The target is a methylphosphotriester-DNA--protein-cysteine S-methyltransferase from Robinsoniella, possibly a single domain of it. Its site combines helical surface with neighbouring loops and offers aromatic, small and positively charged side chains.

Target sequence: MLEGLVQDTGLSSPGNSDIAATVEYLQMHYQEAVSIDALLEKVHFSKFHFIRLFKKQVGTTPYSYLTGYRISQSKRLLCTTHDSISDIANQVGFTGESNFIHQFKSIVGETPAAYRKNNWGF

Starting minibinder, 91 residues: MSRRLERQLERILRSMQEMRAILRALGVPLNLFHELDVMIQMYRVMVRRFRRRIRRQGGHPTREQTRDIMRKARRMHRKFLRSFERIMRAQ

Computed backbone of the complex, before any changes:
Amino acid sequence: MLEGLVQDTGLSSPGNSDIAATVEYLQMHYQEAVSIDALLEKVHFSKFHFIRLFKKQVGTTPYSYLTGYRISQSKRLLCTTHDSISDIANQVGFTGESNFIHQFKSIVGETPAAYRKNNWGF
Amino acid sequence: MSRRLERQLERILRSMQEMRAILRALGVPLNLFHELDVMIQMYRVMVRRFRRRIRRQGGHPTREQTRDIMRKARRMHRKFLRSFERIMRAQ
């Protein structure tokens, strides 16, 4: 009924529902410390096979998805709150403002402060 | 708030939601929805805050307030449309 991979080989592999569940978990828990390795060990998947399937279905690795999601949520906070850059970094799950600024600039193309200035809305 | 303004703001939201649904139906990778979903969220916040402001002042927006909210709404809609078109071209 639910067939993500070849079943007649007897191999245990993650399916599409496992990928969707992982995306949901990351979206619900992005503000906290998240260990992708611990998550994958709890579900007893081959890490290599899971990451390949995740990348195929989602378009990026689990680690990069989480970072991208955190950055996306920070954009909302930058434009809808007066919270400091440091507070926003912490709120979206980064451990330090410096790392947040670097990742934001790398992904978005400008600093969080510049982004806020250029995109502020009420 | 006037029925006309309310319908205009709702039409823009519906347009963005419909474009998102098209991308979903096309099987676009989930990581590409981050920015689109943030844009929809920000639009909803903007309209909710506007509605609250108008309610506090007695329920009728001024001509200036109407122009300002519609300018902002149309700008956000165009930004969303540009992102949608970029994603569509890559498919």

The binder meets this site mainly through its helix 2. Nothing here is measured: all structures and binding outcomes are computed. Each design makes substitutions in the parent, meaning the best binder so far, and is compared with it.

## Design 1

Q: Binder loop residue Pro29 grazes target Gln57, Val58 and Gly59, while Gln41 in helix 2 hydrogen-bonds to target Arg76. What do p.Pro29Glu and p.Gln41Asp do together?

A: Predicted binding is reduced. No reliable pose emerges, and the effects of the two new acids cannot be separated.

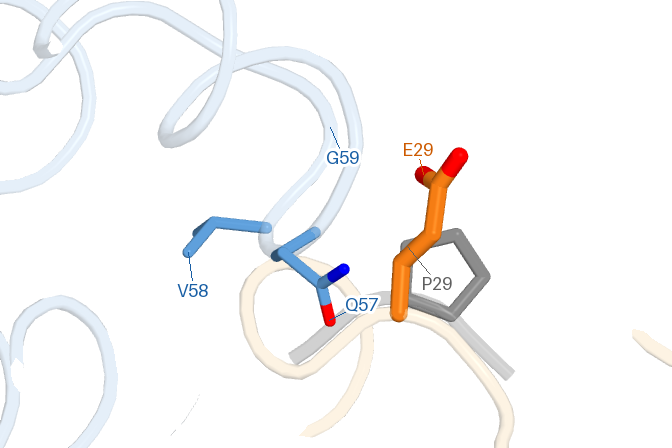
The p.Pro29Glu substitution, with the old side chain gray, the new one orange, and target Gln57, Val58 and Gly59 blue. Here and below, any dashes link polar atoms that lie close in one sampled model; the text follows the consensus of the predictions, so the two can differ.

## Design 2

Q: Binder Gln41 contacts target Arg76, and Lys79 in binder helix 3 brushes target Tyr115 and Asn119. What follows from p.Gln41Asn with p.Lys79Asn?

A: Predicted binding is greatly reduced, with no dependable pose. The shorter amide may fail to reach Arg76, though either substitution could be responsible.

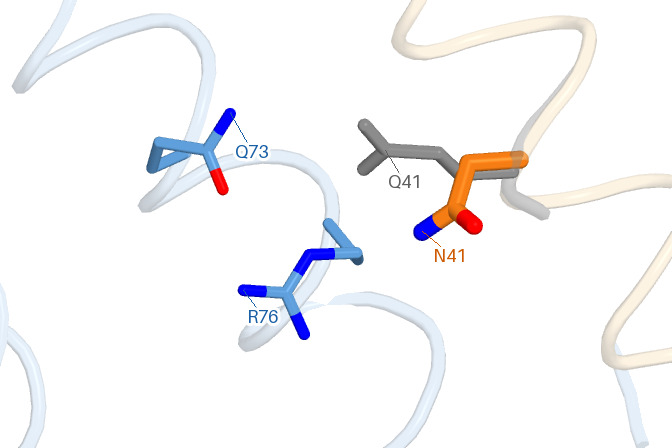
The p.Gln41Asn variant overlaid on the parent's pose, near target Gln73 and Arg76.

## Design 3

Q: Binder Val38, in helix 2, rests against target Ser72 and Arg76. How does p.Val38Ala fare?

A: Predicted binding is sharply reduced. The binder cannot be placed with confidence; losing two methyl groups probably leaves a gap mid-interface.

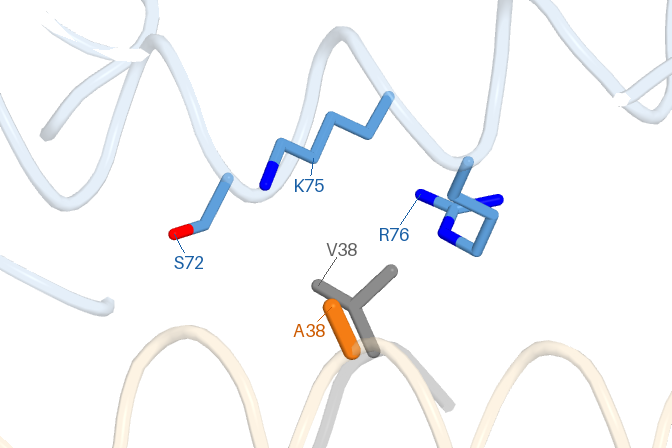
Binder p.Val38Ala beside target Ser72, Lys75 and Arg76.

## Design 4

Q: Binder Glu35, in helix 2, lightly touches target Ser72 and Lys75. What does p.Glu35Leu do?

A: It leaves predicted binding much reduced and the pose uncertain. Leucine removes a negative charge near Lys75, an attraction that may matter even without close packing.

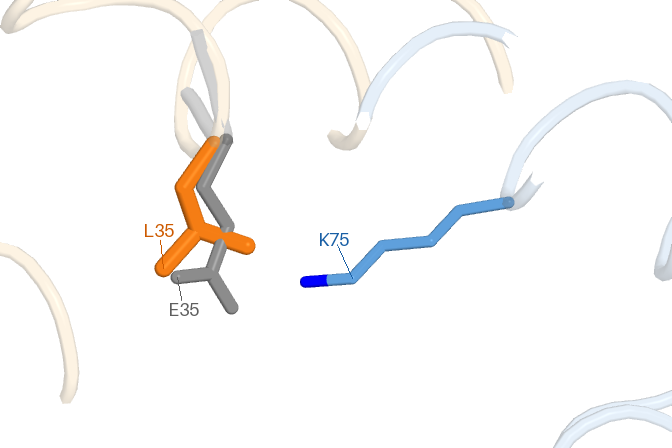
The p.Glu35Leu variant overlaid on the parent's pose, near target Lys75.

## Design 5

Q: Binder His34, in helix 2, lies against target Tyr65, Gly68, Tyr69 and Ser72; binder Leu81, in helix 3, makes no lasting target contact. What about p.His34Ile with p.Leu81Arg?

A: Predicted binding is greatly improved, and this becomes the parent. Ile34 covers both tyrosines and Gly68, while Arg81 has no steady partner on the target. Binder Leu30 gains packing and a backbone hydrogen bond with target Val58, though binder Val38 loses target Arg76. Nonpolar isoleucine plausibly suits the aromatic patch, but neither substitution is tested alone.

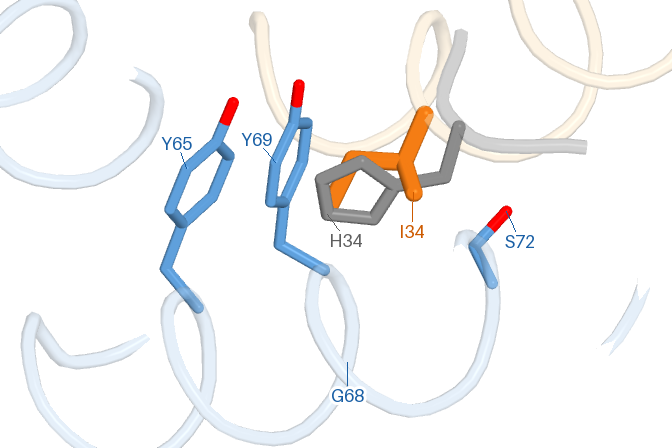
Binder p.His34Ile beside target Tyr65, Gly68, Tyr69 and Ser72.

## Design 6

Q: Binder Met46, in helix 2, leans on target Phe122. What is the effect of p.Met46Ile?

A: Predicted binding is essentially unchanged, so the parent stays. Ile46 keeps the Phe122 contact, suggesting that another hydrophobic shape serves equally well. Binder Val38 and Gln41 also reach target Gln73, without evident benefit.

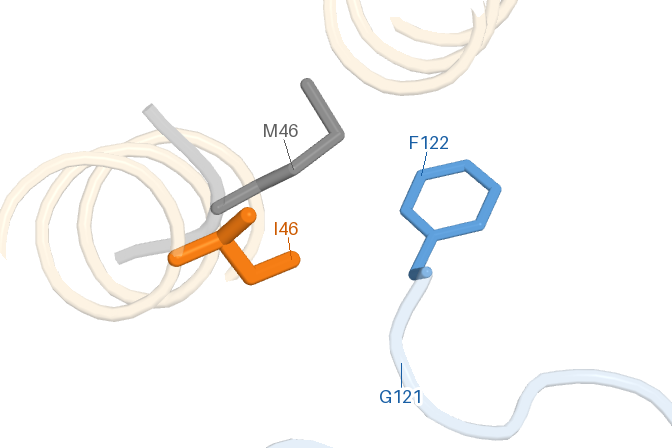
Binder p.Met46Ile beside target Gly121 and Phe122.

## Design 7

Q: What if p.Met46Tyr replaces the same methionine next to target Phe122?

A: Predicted binding is about the same, and Met46 is retained. Tyr46 hydrogen-bonds to the backbone of target Cys79 and Gly121 and touches Thr80, Gly121 and Phe122. Binder Ile34 gains a backbone hydrogen bond to target Ser72, while binder Met42 loses Phe122. Gains and losses may cancel.

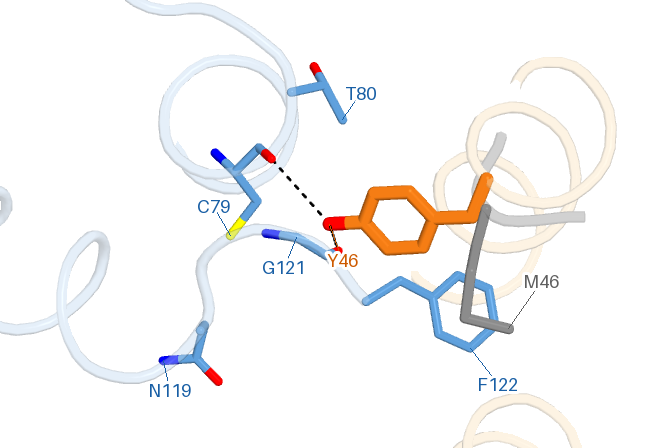
Binder p.Met46Tyr beside target Cys79, Thr80, Gly121 and Phe122.

## Design 8

Q: Binder Met42, in helix 2, nestles among target Arg76, Cys79 and Phe122. How does p.Met42Glu compare?

A: Predicted binding is severely reduced, and no trustworthy pose results. Despite the positive charge nearby, this spot seems to need nonpolar packing, and burying a carboxylate is costly.

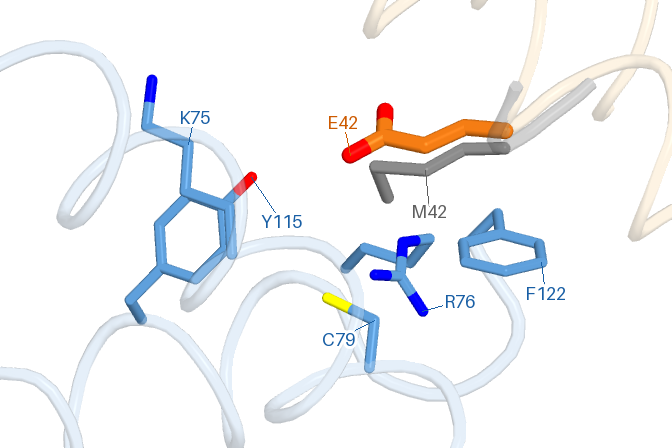
The p.Met42Glu variant overlaid on the parent's pose, near target Lys75, Arg76, Cys79 and Phe122.

## Design 9

Q: In this parent, binder Pro29 sits against target Val58. What does p.Pro29Ile bring?

A: It brings greatly reduced predicted binding. Ile29 still touches Val58, but binder Leu30 loses its packing and backbone hydrogen bond there, and binder Asn31 loses target Gly59. Proline's ring probably holds the loop in a shape that positions these neighbours.

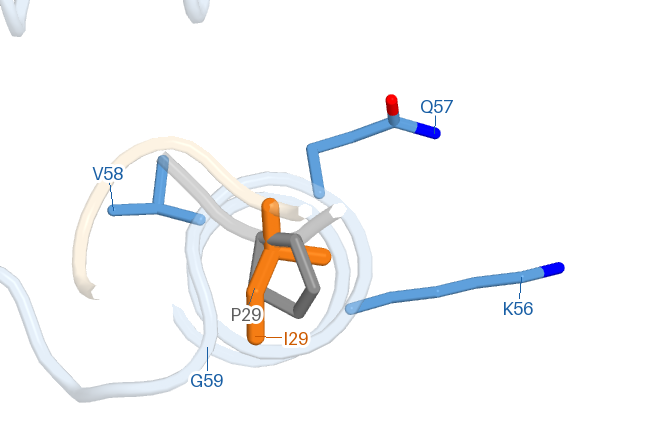
Binder p.Pro29Ile beside target Lys56, Gln57, Val58 and Gly59.

## Design 10

Q: Binder Ile34 covers target Tyr65, Gly68 and Tyr69, and Arg49 in helix 2 touches target Thr80 and hydrogen-bonds to its backbone. What happens with p.Ile34Arg and p.Arg49Met?

A: Predicted binding is strongly reduced, with no convincing pose. Placing charge on the aromatic patch and removing a hydrogen-bond donor could each contribute.

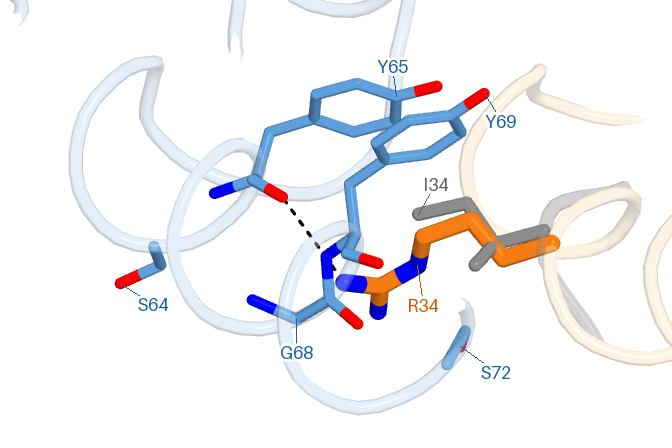
Binder p.Ile34Arg beside target Tyr65, Gly68, Tyr69 and Ser72.

## Design 11

Q: Binder Gln41 hydrogen-bonds to target Arg76. How does p.Gln41Tyr perform?

A: Predicted binding is reduced. Tyr41 lies against target Arg76 and Thr80 without that bond. Also lost are binder Leu30's backbone bond to target Val58, binder Ile34's contact with target Gly68, and binder Glu35's salt bridge with target Lys75. The bulky ring may nudge the whole helix.

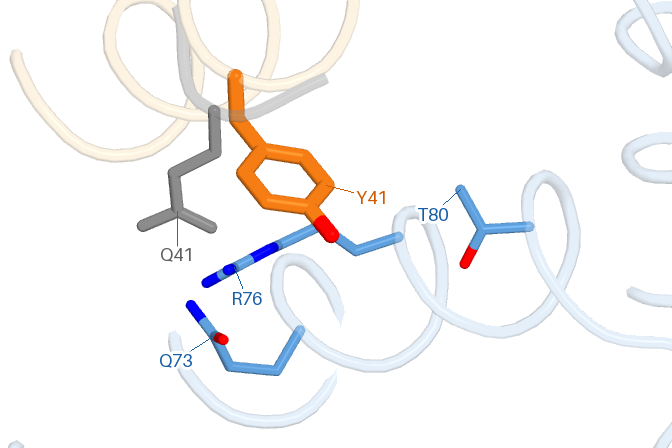
Binder p.Gln41Tyr beside target Gln73, Arg76 and Thr80.

## Design 12

Q: Binder Pro29 touches target Val58, and binder Ile34 meets target Tyr65, Gly68 and Tyr69. What comes of p.Pro29Ile with p.Ile34Leu?

A: The pair leaves predicted binding greatly reduced and the pose unresolved. Since p.Pro29Ile alone causes a large drop, this says little about leucine at position 34.

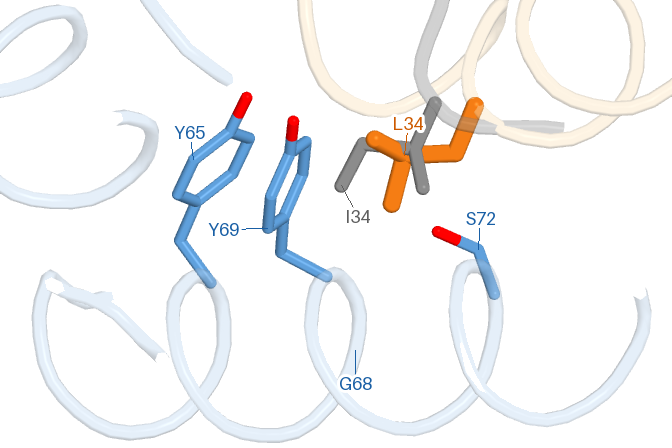
Binder p.Ile34Leu beside target Tyr65, Gly68, Tyr69 and Ser72.

## Design 13

Q: Binder Val45, in helix 2, skims target Thr80. What does p.Val45Ile do?

A: Predicted binding is improved, and Ile45 is carried forward. It packs against target Arg76 and Thr80, while binder Ile34 gains a backbone hydrogen bond to target Ser72. The extra carbon likely closes a small gap.

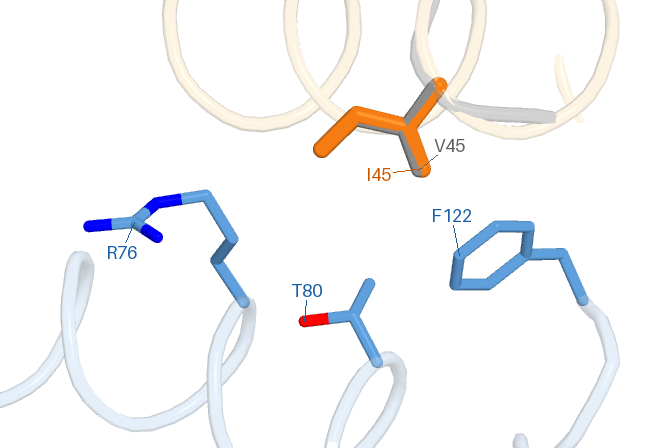
Binder p.Val45Ile beside target Arg76, Thr80 and Phe122.

## Design 14

Q: Binder Val38 now rests on target Ser72. What follows from p.Val38Leu?

A: Improved predicted binding makes this the new parent. Leu38 reaches target Lys75 and Arg76, and binder Met42 gains target Thr80. Packing along the hydrocarbon stems of the basic residues apparently outweighs two lost hydrogen bonds, from binder Ile34 to target Ser72 and binder Gln41 to target Arg76.

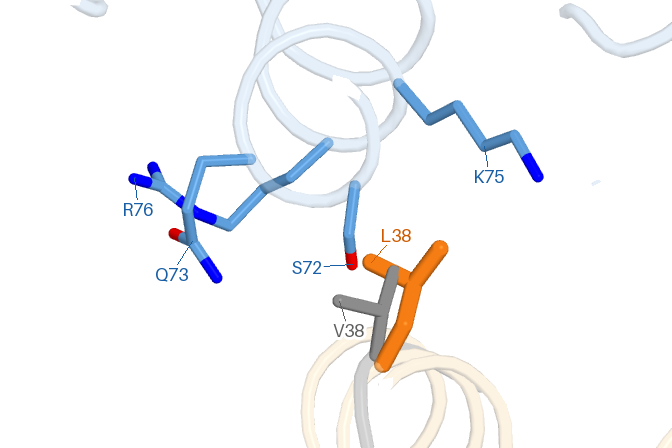
Binder p.Val38Leu beside target Ser72, Gln73, Lys75 and Arg76.

## Design 15

Q: Binder Leu38 lies along target Lys75 and Arg76. How does p.Leu38Thr fare?

A: Predicted binding is reduced. Thr38 trades those contacts for a hydrogen bond to target Ser72, and binder Met42 loses target Thr80. Nonpolar reach seems worth more here than a polar bond.

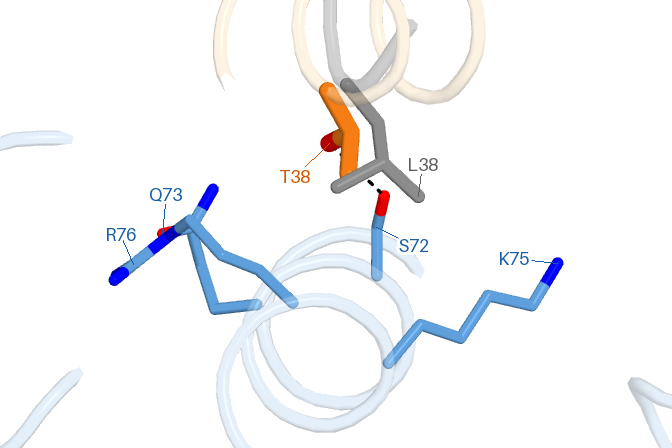
Binder p.Leu38Thr beside target Ser72, Gln73, Lys75 and Arg76.

## Design 16

Q: Binder Gln41 now simply rests against target Arg76, while binder Arg49 bonds to target Thr80's backbone. What about p.Gln41Tyr with p.Arg49His?

A: Predicted binding is heavily reduced. Tyr41 keeps Arg76, but His49 makes no steady contact. Binder Met42 loses Arg76 and Thr80, and binder Ile45 exchanges Arg76 for target Phe122. Histidine is probably too short, though p.Gln41Tyr, unfavorable in an earlier parent, may share the blame.

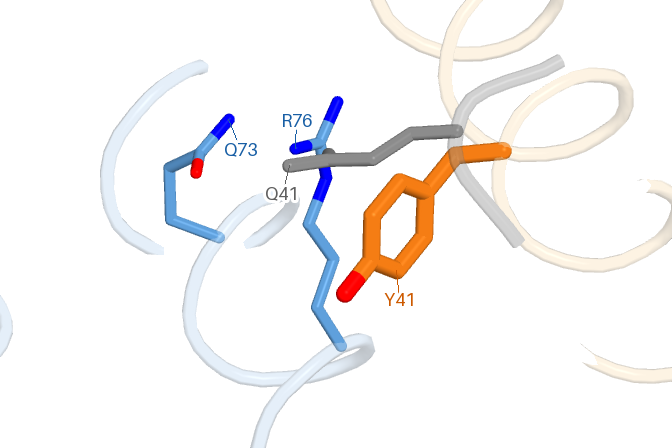
Binder p.Gln41Tyr beside target Gln73 and Arg76.

## Design 17

Q: Binder Glu35 forms a salt bridge with target Lys75. What is the effect of p.Glu35Trp?

A: Predicted binding is greatly reduced, without a reliable pose. Tryptophan, like leucine earlier, cannot pair with lysine as an acid does, which points to the lost charge as a shared cause.

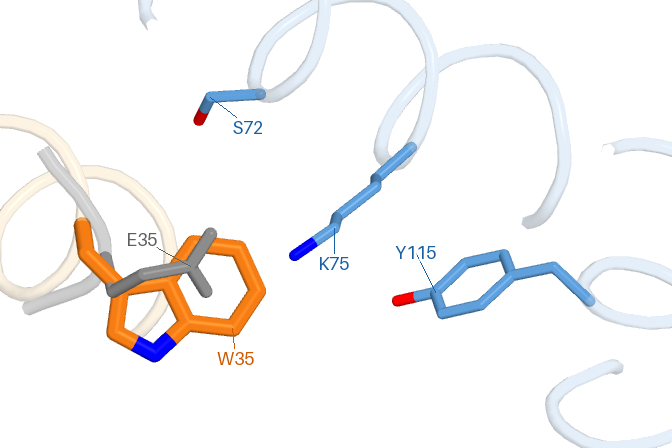
The p.Glu35Trp variant overlaid on the parent's pose, near target Ser72, Lys75 and Tyr115.

## What the predictions favor

Design 14 ranks best, carrying p.His34Ile, p.Val38Leu, p.Val45Ile and p.Leu81Arg. Its interface is confidently modelled, and predicted binding is greatly improved over the start.

Final sequence: MSRRLERQLERILRSMQEMRAILRALGVPLNLFIELDLMIQMYRIMVRRFRRRIRRQGGHPTREQTRDIMRKARRMHRKFRRSFERIMRAQ

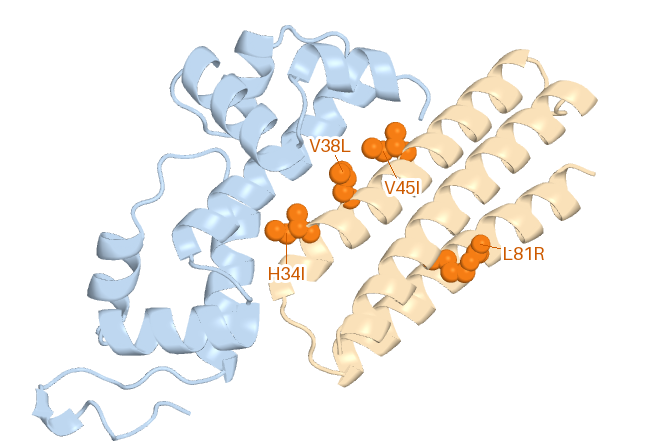
The final complex, with the target pale blue, the binder pale orange, and side chains that differ from the start as orange spheres.

The predictions favor a hydrophobic stripe along binder helix 2: isoleucine at 34 against target Tyr65, Gly68 and Tyr69, leucine at 38 along target Lys75 and Arg76, and methionine at 42 with isoleucine at 45 around target Arg76 and Thr80. Binder position 46, beside target Phe122, accepts methionine, isoleucine or tyrosine.

Polar contacts frame this stripe. Binder Pro29 appears to support the backbone bonds from Leu30 and Asn31 to target Val58. Binder Glu35 pairs with target Lys75, and glutamine is preferred to tyrosine at binder position 41. Binder Arg49 and Arg75 reach the backbones of target Thr80 and Phe122, respectively, though neither contribution is tested alone.

In the binder, the predictions argue against replacing the loop proline, removing the acid at 35, using small or polar residues at 38, and putting an acid at 42.